# Nanobody variants against a DUF2442 domain-containing protein

Target, a DUF2442 domain-containing protein from Eubacteriales: MAFRRDPSYNEGTADLFSPGKGETTVNRTYIAAVEPLDDHVLLIDFVSGSRLLLDMKPYLGRLRFRPLCDEQVWRRAVTNGIFVRFDNVELSHDELLTMAETGL

Starting nanobody, numbered sequentially: EVQLVESGGGLVQPGGSLTLSCAASGFTFSNYIMAWYRQAPGKKRELVAGIFDSGGPQYMDSVKGRFTISRDNAKNSVYLQMNSLRAEDTAVYYCAAYLGPSGSYSYWGQGTLVTVSS

Modelled complex:
């Protein structure tokens, strides 16, 4: 088990800024873990404890997601807690939820 | 060696019911996510229902309220109860198990055919 490239975030934390001292610290982490399963199904574990199987196949025809057809790219799914990334393809928490609600 | 063997497919009239079964062997069944997929001729395979190791089910929208996935860890089996069947439910149904934290390994059965026809 590659501990995935990095349990910490490095690139996908653009929106994670700690407020200054005396402010409420906002934890913006929504995604605890992701697992790229066979047949382009993504397992998503949320920080809340909820889990989701997301069938990505309906989206693979879109230009933005076409790189996911490559199994090497698909298997590189990682999360920084805010985004899921497959090489150069990124999905936000809100996008994942929208896909789950409106996708087939 | 991992094996998944589906059964229970057949010919049924619209509105009818079938129960599919999948018997698993060769792994610690209770720790795995189990799923049913289906593939109609000329169409992409689609995830029909999944059931987490914790027992929580998930369904595709078109089968919610009609299909029920369940598991019996003592029998190493997963089931799909299909009610109010429609012609569009006609497909080969496959059982799958998702192994490992990377999801890099999955096992699939050979499939069982469900035909819904008048």
């Amino acid at each position: 088990m590659a501990f995935r490239r990095d349990p910490s975030y490095n690139e996908g934390t653009a929106d994670l800024f700690s407020p200054g001292k005396g402010e409420t610290t906002v934890n913006r982490t929504y995604i605890a873990a992701v697992e790229p399963l066979d047949d382009h199904v993504l397992l998503i574990d949320f920080v809340s404890g909820s889990r989701l199987l997301l069938d990505m196949k309906p989206y693979l025809g879109r230009l933005r997601f076409r790189p996911l057809c490559d199994e090497q790219v698909w298997r590189r799914a990682v999360t920084n807690g805010i985004f899921v990334r497959f090489d150069n393809v990124e999905l936000s928490h809100d996008e994942l939820l929208t896909m789950a609600e409106t996708g087939l | 060696e991992v094996q998944l063997v589906e059964s229970g497919g057949g010919l049924v009239q619209p509105g009818g019911s079938l129960t599919l079964s999948c018997a698993a062997s060769g792994f610690t069944f209770s720790n795995y996510i189990m799923a049913w997929y289906r593939q109609a001729p000329g169409k992409k395979r689609e995830l029909v229902a999944g059931i987490f190791d914790s027992g929580g089910p998930q369904y595709m929208d078109s089968v919610k309220g009609r299909f029920t996935i369940s598991r019996d860890n003592a029998k190493n089996s997963v089931y799909l109860q299909m009610n109010s069947l429609r012609a569009e439910d006609t497909a080969v149904y496959y059982c799958a198990a998702y192994l490992g934290p990377s999801g890099s390994y999955s096992y699939w059965g050979q499939g069982t055919l469900v035909t819904v026809s008048s």

All structures and outcomes here come from computational predictions rather than measurements.

## CDR2 and the neighboring loops

Due to G50Y and S102D, the predicted interaction is severely undermined. Binder Gly50 in CDR2 originally grazes target Leu53, and Ser102 in CDR3 grazes target Glu35. The mutant cannot be placed reliably, perhaps because tyrosine crowds the leucine or aspartate repels the glutamate.

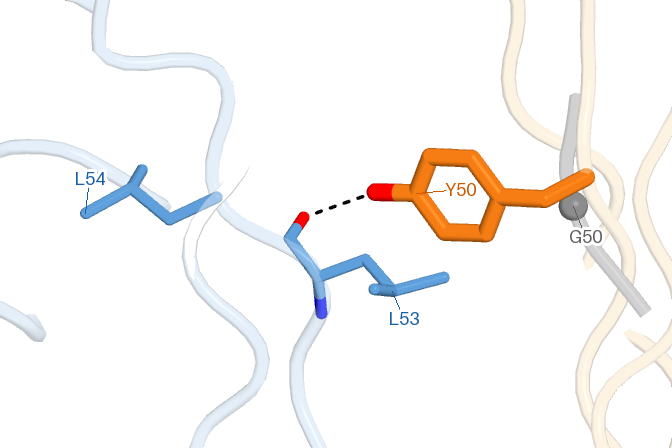
G50Y beside target Leu53 and Leu54, with the old side chain gray, the new one orange and target residues blue. Here and below, any dashes link polar atoms that lie close in one sampled model; the text goes by what most predictions agree on, which may be fewer bonds.

Checked in silico, I33W with G103Y looks like a major downgrade. Beforehand, Ile33 in CDR1 rests against target Leu43, and the backbone of binder Gly103 hydrogen-bonds to target Glu35. No convincing complex remains, suggesting that at least one aromatic replacement is too bulky.

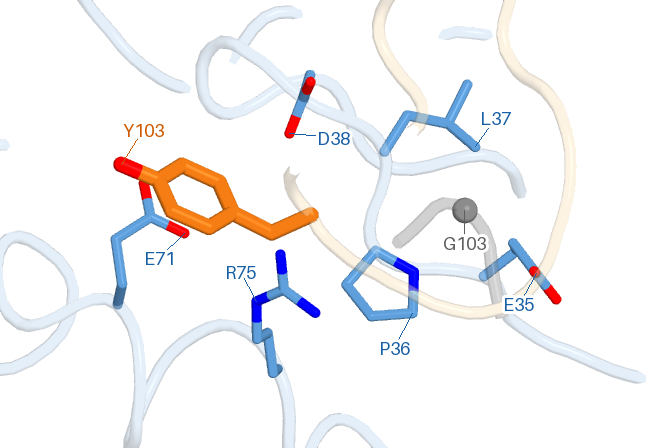
G103Y overlaid on the earlier pose, near target Glu35, Leu37 and Arg75.

The modelled affinity of the F52Y and S104D mutant is seemingly far below that of the best design so far, still the starting nanobody. Binder Phe52 normally nestles against target Leu43, Arg51, Leu52 and Leu53, while the Ser104 backbone hydrogen-bonds to target Arg75. The mutant's placement is uncertain. Burying a hydroxyl among leucines could be costly, but neither mutation is tested alone.

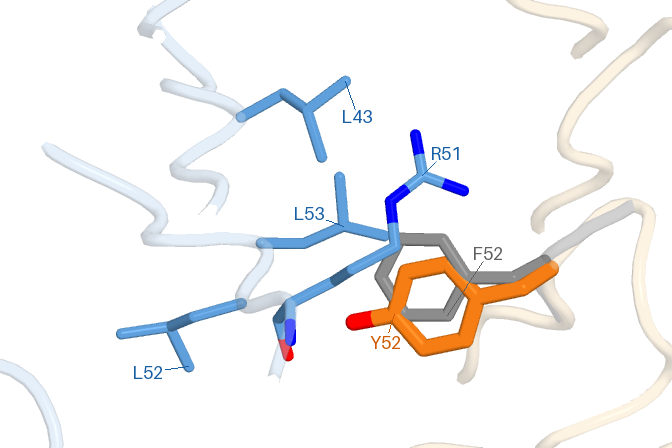
F52Y overlaid on the earlier pose, with target Leu43, Arg51, Leu52 and Leu53.

With G103A, the binder is expected to bind more tightly, and the mutation is carried forward. Glycine's backbone hydrogen bond to target Glu35 gives way to light contacts along the target strand from Glu35 to Asp38 and with Arg75. The methyl group may improve the fit or restrain CDR3, although such faint contacts do not establish a cause.

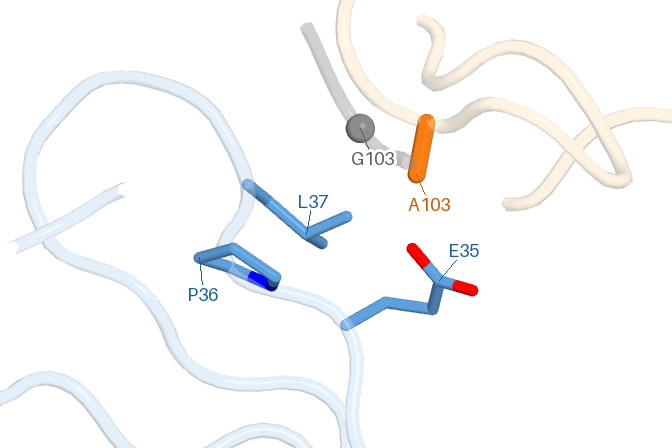
G103A beside target Glu35, Pro36 and Leu37.

Relative to the best design so far, Q58K makes the predicted interaction much weaker. Binder Gln58 lies against target Leu53 and hydrogen-bonds to its backbone, whereas the mutant has no dependable binding geometry. Lysine cannot both donate and accept hydrogen bonds as an amide does, and its charge may be unwelcome near target Arg51.

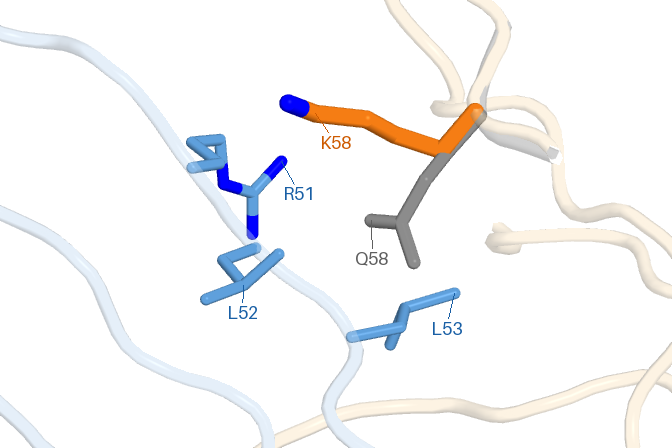
Q58K overlaid on the earlier pose, beside target Arg51, Leu52 and Leu53.

## The strand surface around target Leu43

Due to S54D and P101F, the modelled interaction is reinforced, and both are retained. In CDR2, Ser54 has no consistent partner, but Asp54 forms a salt bridge with target Arg51. In CDR3, Pro101 only brushes target Glu35, while Phe101 spreads across target Ala33, Val34, Glu35, Leu43 and Asp45. Charge pairing and broader coverage of the strands could each contribute.

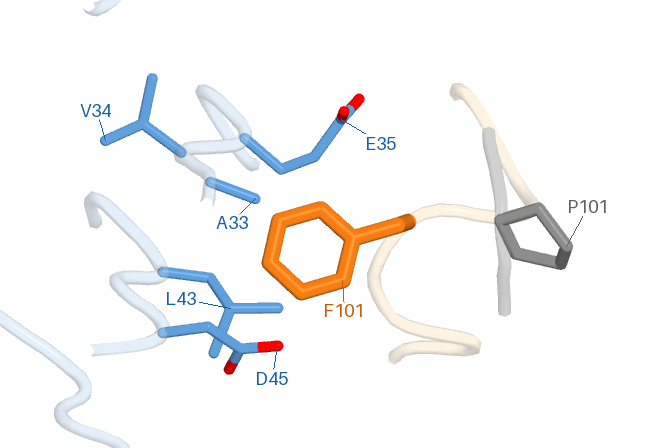
P101F with target Ala33, Val34, Glu35, Leu43 and Asp45.

On computational inspection, F52N looks like a severe downgrade. It removes the ring that sits against target Leu43 and the Arg51 to Leu53 strand, and no credible complex results. A small polar amide probably cannot replace that hydrophobic packing.

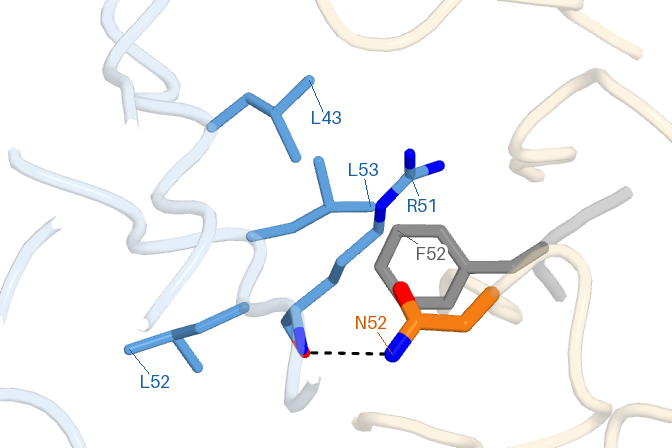
F52N beside target Leu43, Arg51, Leu52 and Leu53.

The G100M and S104V mutant appears to have much lower predicted affinity than the best design so far. Binder position 100 trades faint contact with target Glu35 and Leu43 for equally faint contact with Glu35 and Arg51, and position 104 still only skims target Arg75. However, binder Phe101 loses its packing against target Ala33, Val34 and Glu35, suggesting that the mutations distort CDR3.

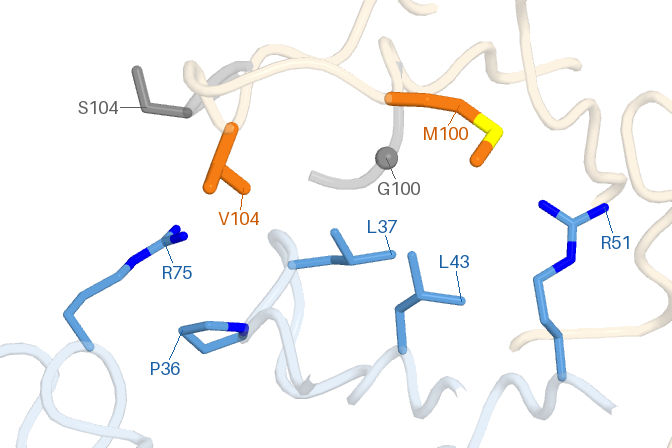
G100M and S104V with target Leu37, Leu43, Arg51 and Arg75.

## The surface around target Leu37

With I33F and Y98R, the binder is expected to bind far less tightly. Binder Ile33 and Tyr98 cover target Leu43 and Leu37, respectively, but the mutant adopts no well-defined orientation. Phenylalanine may overfill the former site, or arginine may bring charge to a surface that prefers a neutral ring.

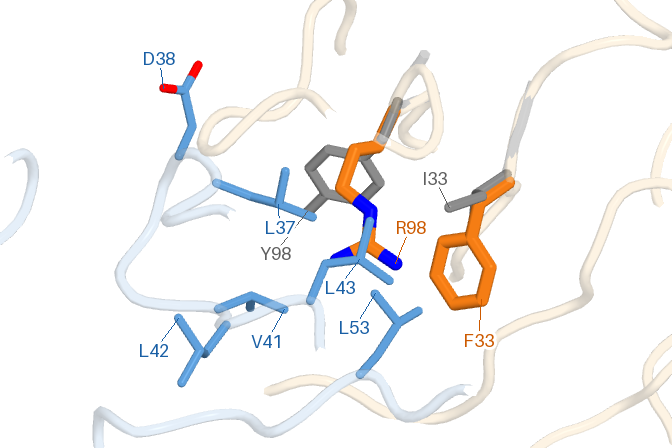
I33F and Y98R overlaid on the earlier pose, near target Leu37, Asp38, Val41 and Leu43.

Evaluated in silico, Y98H with A103G looks like a major upgrade, and both are carried forward. Binder His98 keeps tyrosine's packing against target Leu37, while the restored Gly103 lightly touches that leucine as well as target Glu35, which alanine also grazed. Framework Trp108 gains packing and a hydrogen bond with target Asp38, as binder Ser106 loses a hydrogen bond to it. Since alanine was previously favored at position 103, the smaller ring at 98 may be what lets this region settle, but the pair does not isolate its effect.

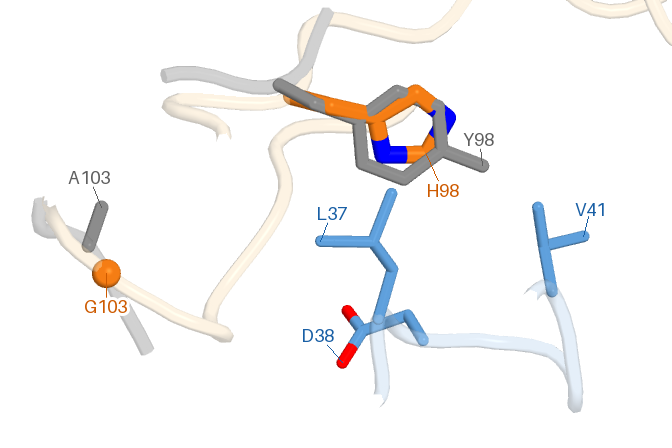
Y98H and A103G with target Leu37, Asp38 and Val41.

Relative to the best design so far, H98V with S104V makes the computed interaction much weaker. Binder Val98 still meets target Leu37, but Val104 loses serine's backbone and side-chain hydrogen bonds to target Glu35 and finds no stable partner. A branched valine may substitute poorly for the flat ring at 98 or strain the loop at 104.

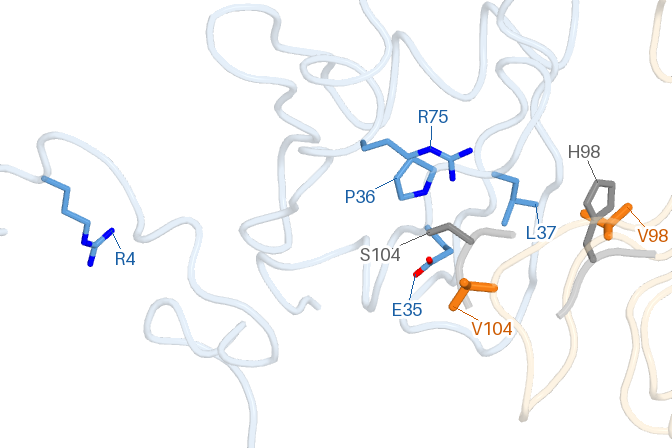
H98V and S104V near target Glu35, Leu37 and Arg75.

## The strands carrying target Leu53 and Glu35

Due to G50H and Y59S, the predicted interaction is greatly undermined. Binder His50 turns glycine's glancing contact with target Leu53 into packing and a hydrogen bond to its backbone, while Ser59 loses tyrosine's slight contact with target Leu104. The binder shifts, its Gln58 disengages from target Leu53, and its Trp108 loses the hydrogen bond to target Asp38. The new contacts apparently come at the expense of established ones.

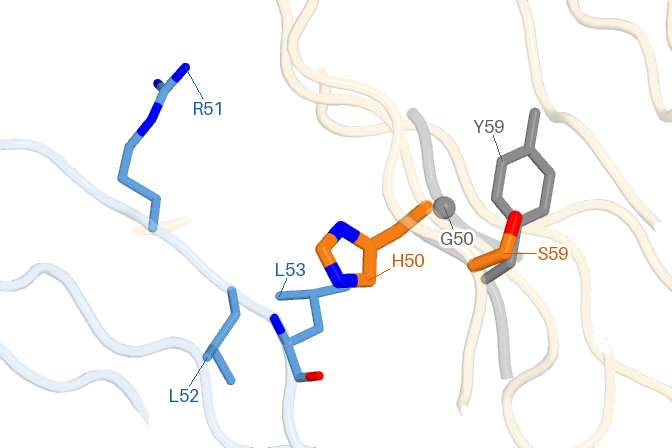
G50H and Y59S with target Arg51, Leu52 and Leu53.

Checked in silico, F101Y with S104G looks like a wash, and neither is kept. Binder Tyr101 preserves the ring's packing and adds hydrogen bonds to the backbones of target Ala33 and Asp45 and to the Asp45 side chain. Binder Gly104 retains only the backbone bond to target Glu35, and binder Asp54 loses its salt bridge with target Arg51. Gains and losses may cancel.

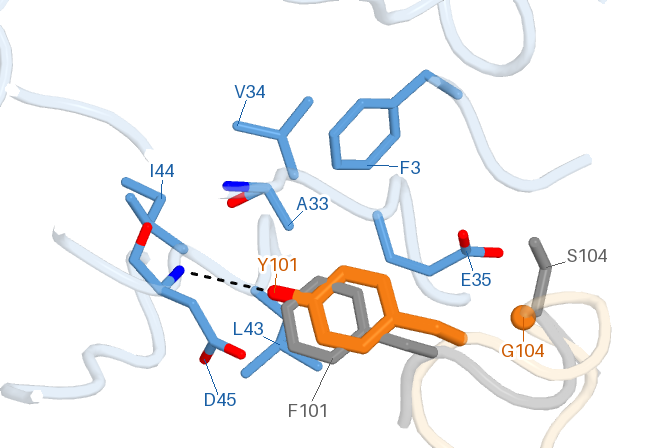
F101Y and S104G with target Ala33, Glu35, Leu43 and Asp45.

Seemingly, the F52E and Q58V mutant's predicted affinity is far lower than that of the best design so far. The mutations remove the binder's Phe52 ring from among target Leu43, Leu52 and Leu53, along with the Gln58 amide that bonds to the Leu53 backbone, and no trustworthy arrangement emerges. A carboxylate is probably ill suited to those leucines, and valine's side chain cannot hydrogen-bond, so either change could be responsible.

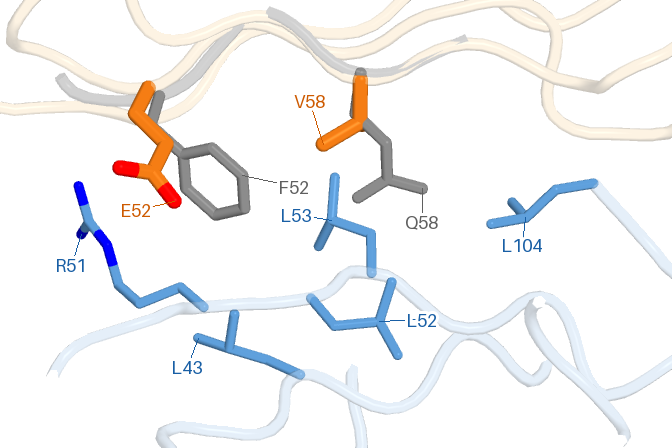
F52E and Q58V overlaid on the earlier pose, with target Leu43, Arg51, Leu52 and Leu53.

With S104Q, the binder is expected to bind about as tightly as before, so serine stays. Glutamine gives up serine's hydrogen bonds to target Glu35 without making a lasting contact. Those bonds therefore seem dispensable, and their loss alone is unlikely to explain the result for H98V with S104V.

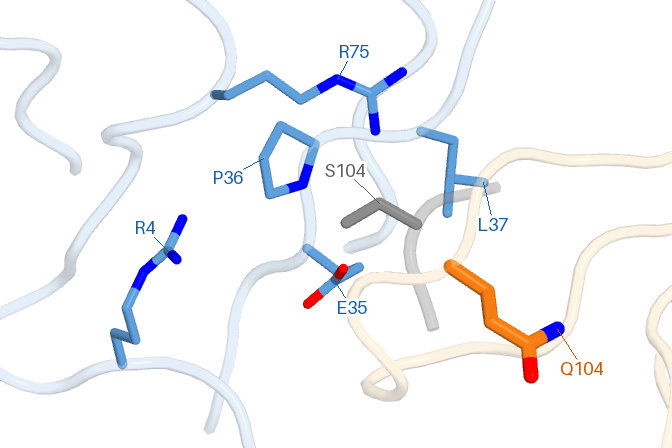
S104Q near target Arg4, Glu35 and Arg75.

Relative to the best design so far, G50M with G103K makes the modelled interaction much weaker. Binder Gly50 just reaches target Leu53, and binder Gly103 skims target Glu35 and Leu37. With long side chains at both sites, the mutant cannot be positioned with any certainty, plausibly because one or both lack room.

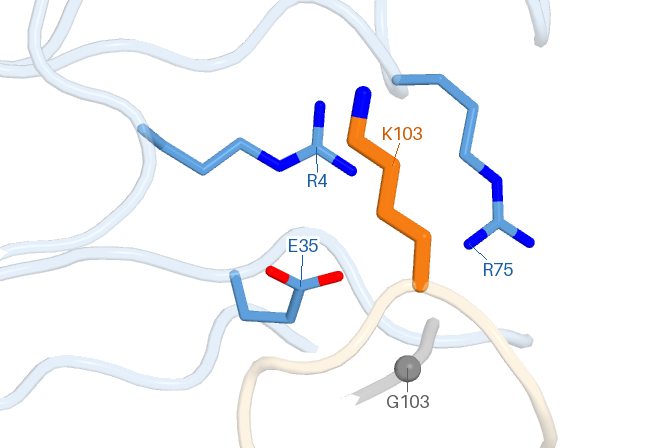
G103K overlaid on the earlier pose, near target Arg4, Glu35 and Arg75.

Due to I33V and S106T, the predicted interaction is sharply undermined. Binder Val33 rests on target Leu53 instead of Leu43, while binder Thr106 keeps serine's packing and backbone hydrogen bond with target Asp38. Elsewhere, binder Asp54 loses its salt bridge with target Arg51, and Phe101 loses its packing against target Ala33 and Val34. Changes of a single carbon thus appear to propagate across the loops, although the contacts do not show which mutation is responsible.

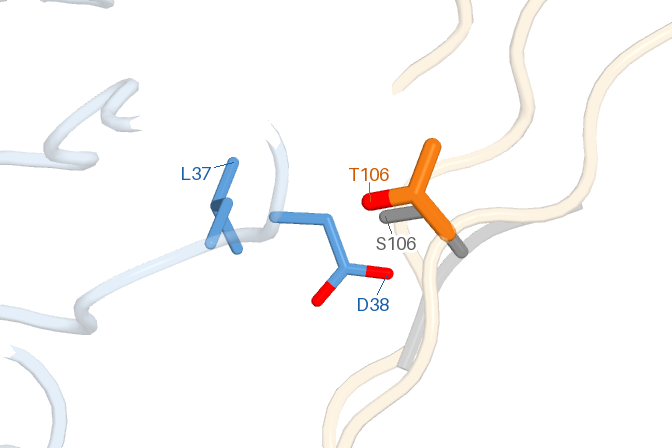
S106T beside target Leu37 and Asp38.

## The whole interface

The best design overall differs from the starting nanobody by S54D, Y98H and P101F, with position 103 back at glycine. It is predicted to bind far better than the start, through a confidently modelled interface.

Final nanobody: EVQLVESGGGLVQPGGSLTLSCAASGFTFSNYIMAWYRQAPGKKRELVAGIFDDGGPQYMDSVKGRFTISRDNAKNSVYLQMNSLRAEDTAVYYCAAHLGFSGSYSYWGQGTLVTVSS

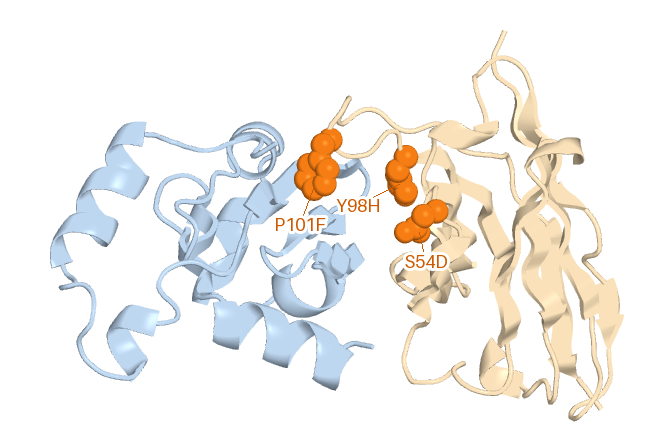
The final complex, with the target pale blue, the binder pale orange and the side chains introduced by S54D, Y98H and P101F as orange spheres.

The predictions favor a binder that covers the target's hydrophobic strands with closely fitted side chains. Binder Phe52 sits among target Leu43, Leu52 and Leu53, with Ile33 also on Leu43. An aromatic ring at binder position 101 spans target Ala33 to Glu35, Leu43 and Asp45, and a compact ring at 98 meets target Leu37. Framework Tyr37 and Leu47 extend this coverage to target Val41 and Leu53, although neither is varied.

Around this core, the favored design supplies polar partners: binder Asp53 and Asp54 for target Arg51, Gln58 for the target Leu53 backbone, Ser106 and Trp108 for target Asp38, and Arg45 for target Asp39. Binder position 104 is more forgiving, accepting glutamine or, alongside F101Y, glycine.

The predictions argue most directly against asparagine at binder position 52 and lysine at 58. On the weaker evidence of paired mutations, they also disfavor other polar groups at 52, bulky residues at 50, 100 and 103, a change of size at 33, arginine or valine at 98, branching at 104 or 106, and aspartate at 102 or 104, near target Glu35.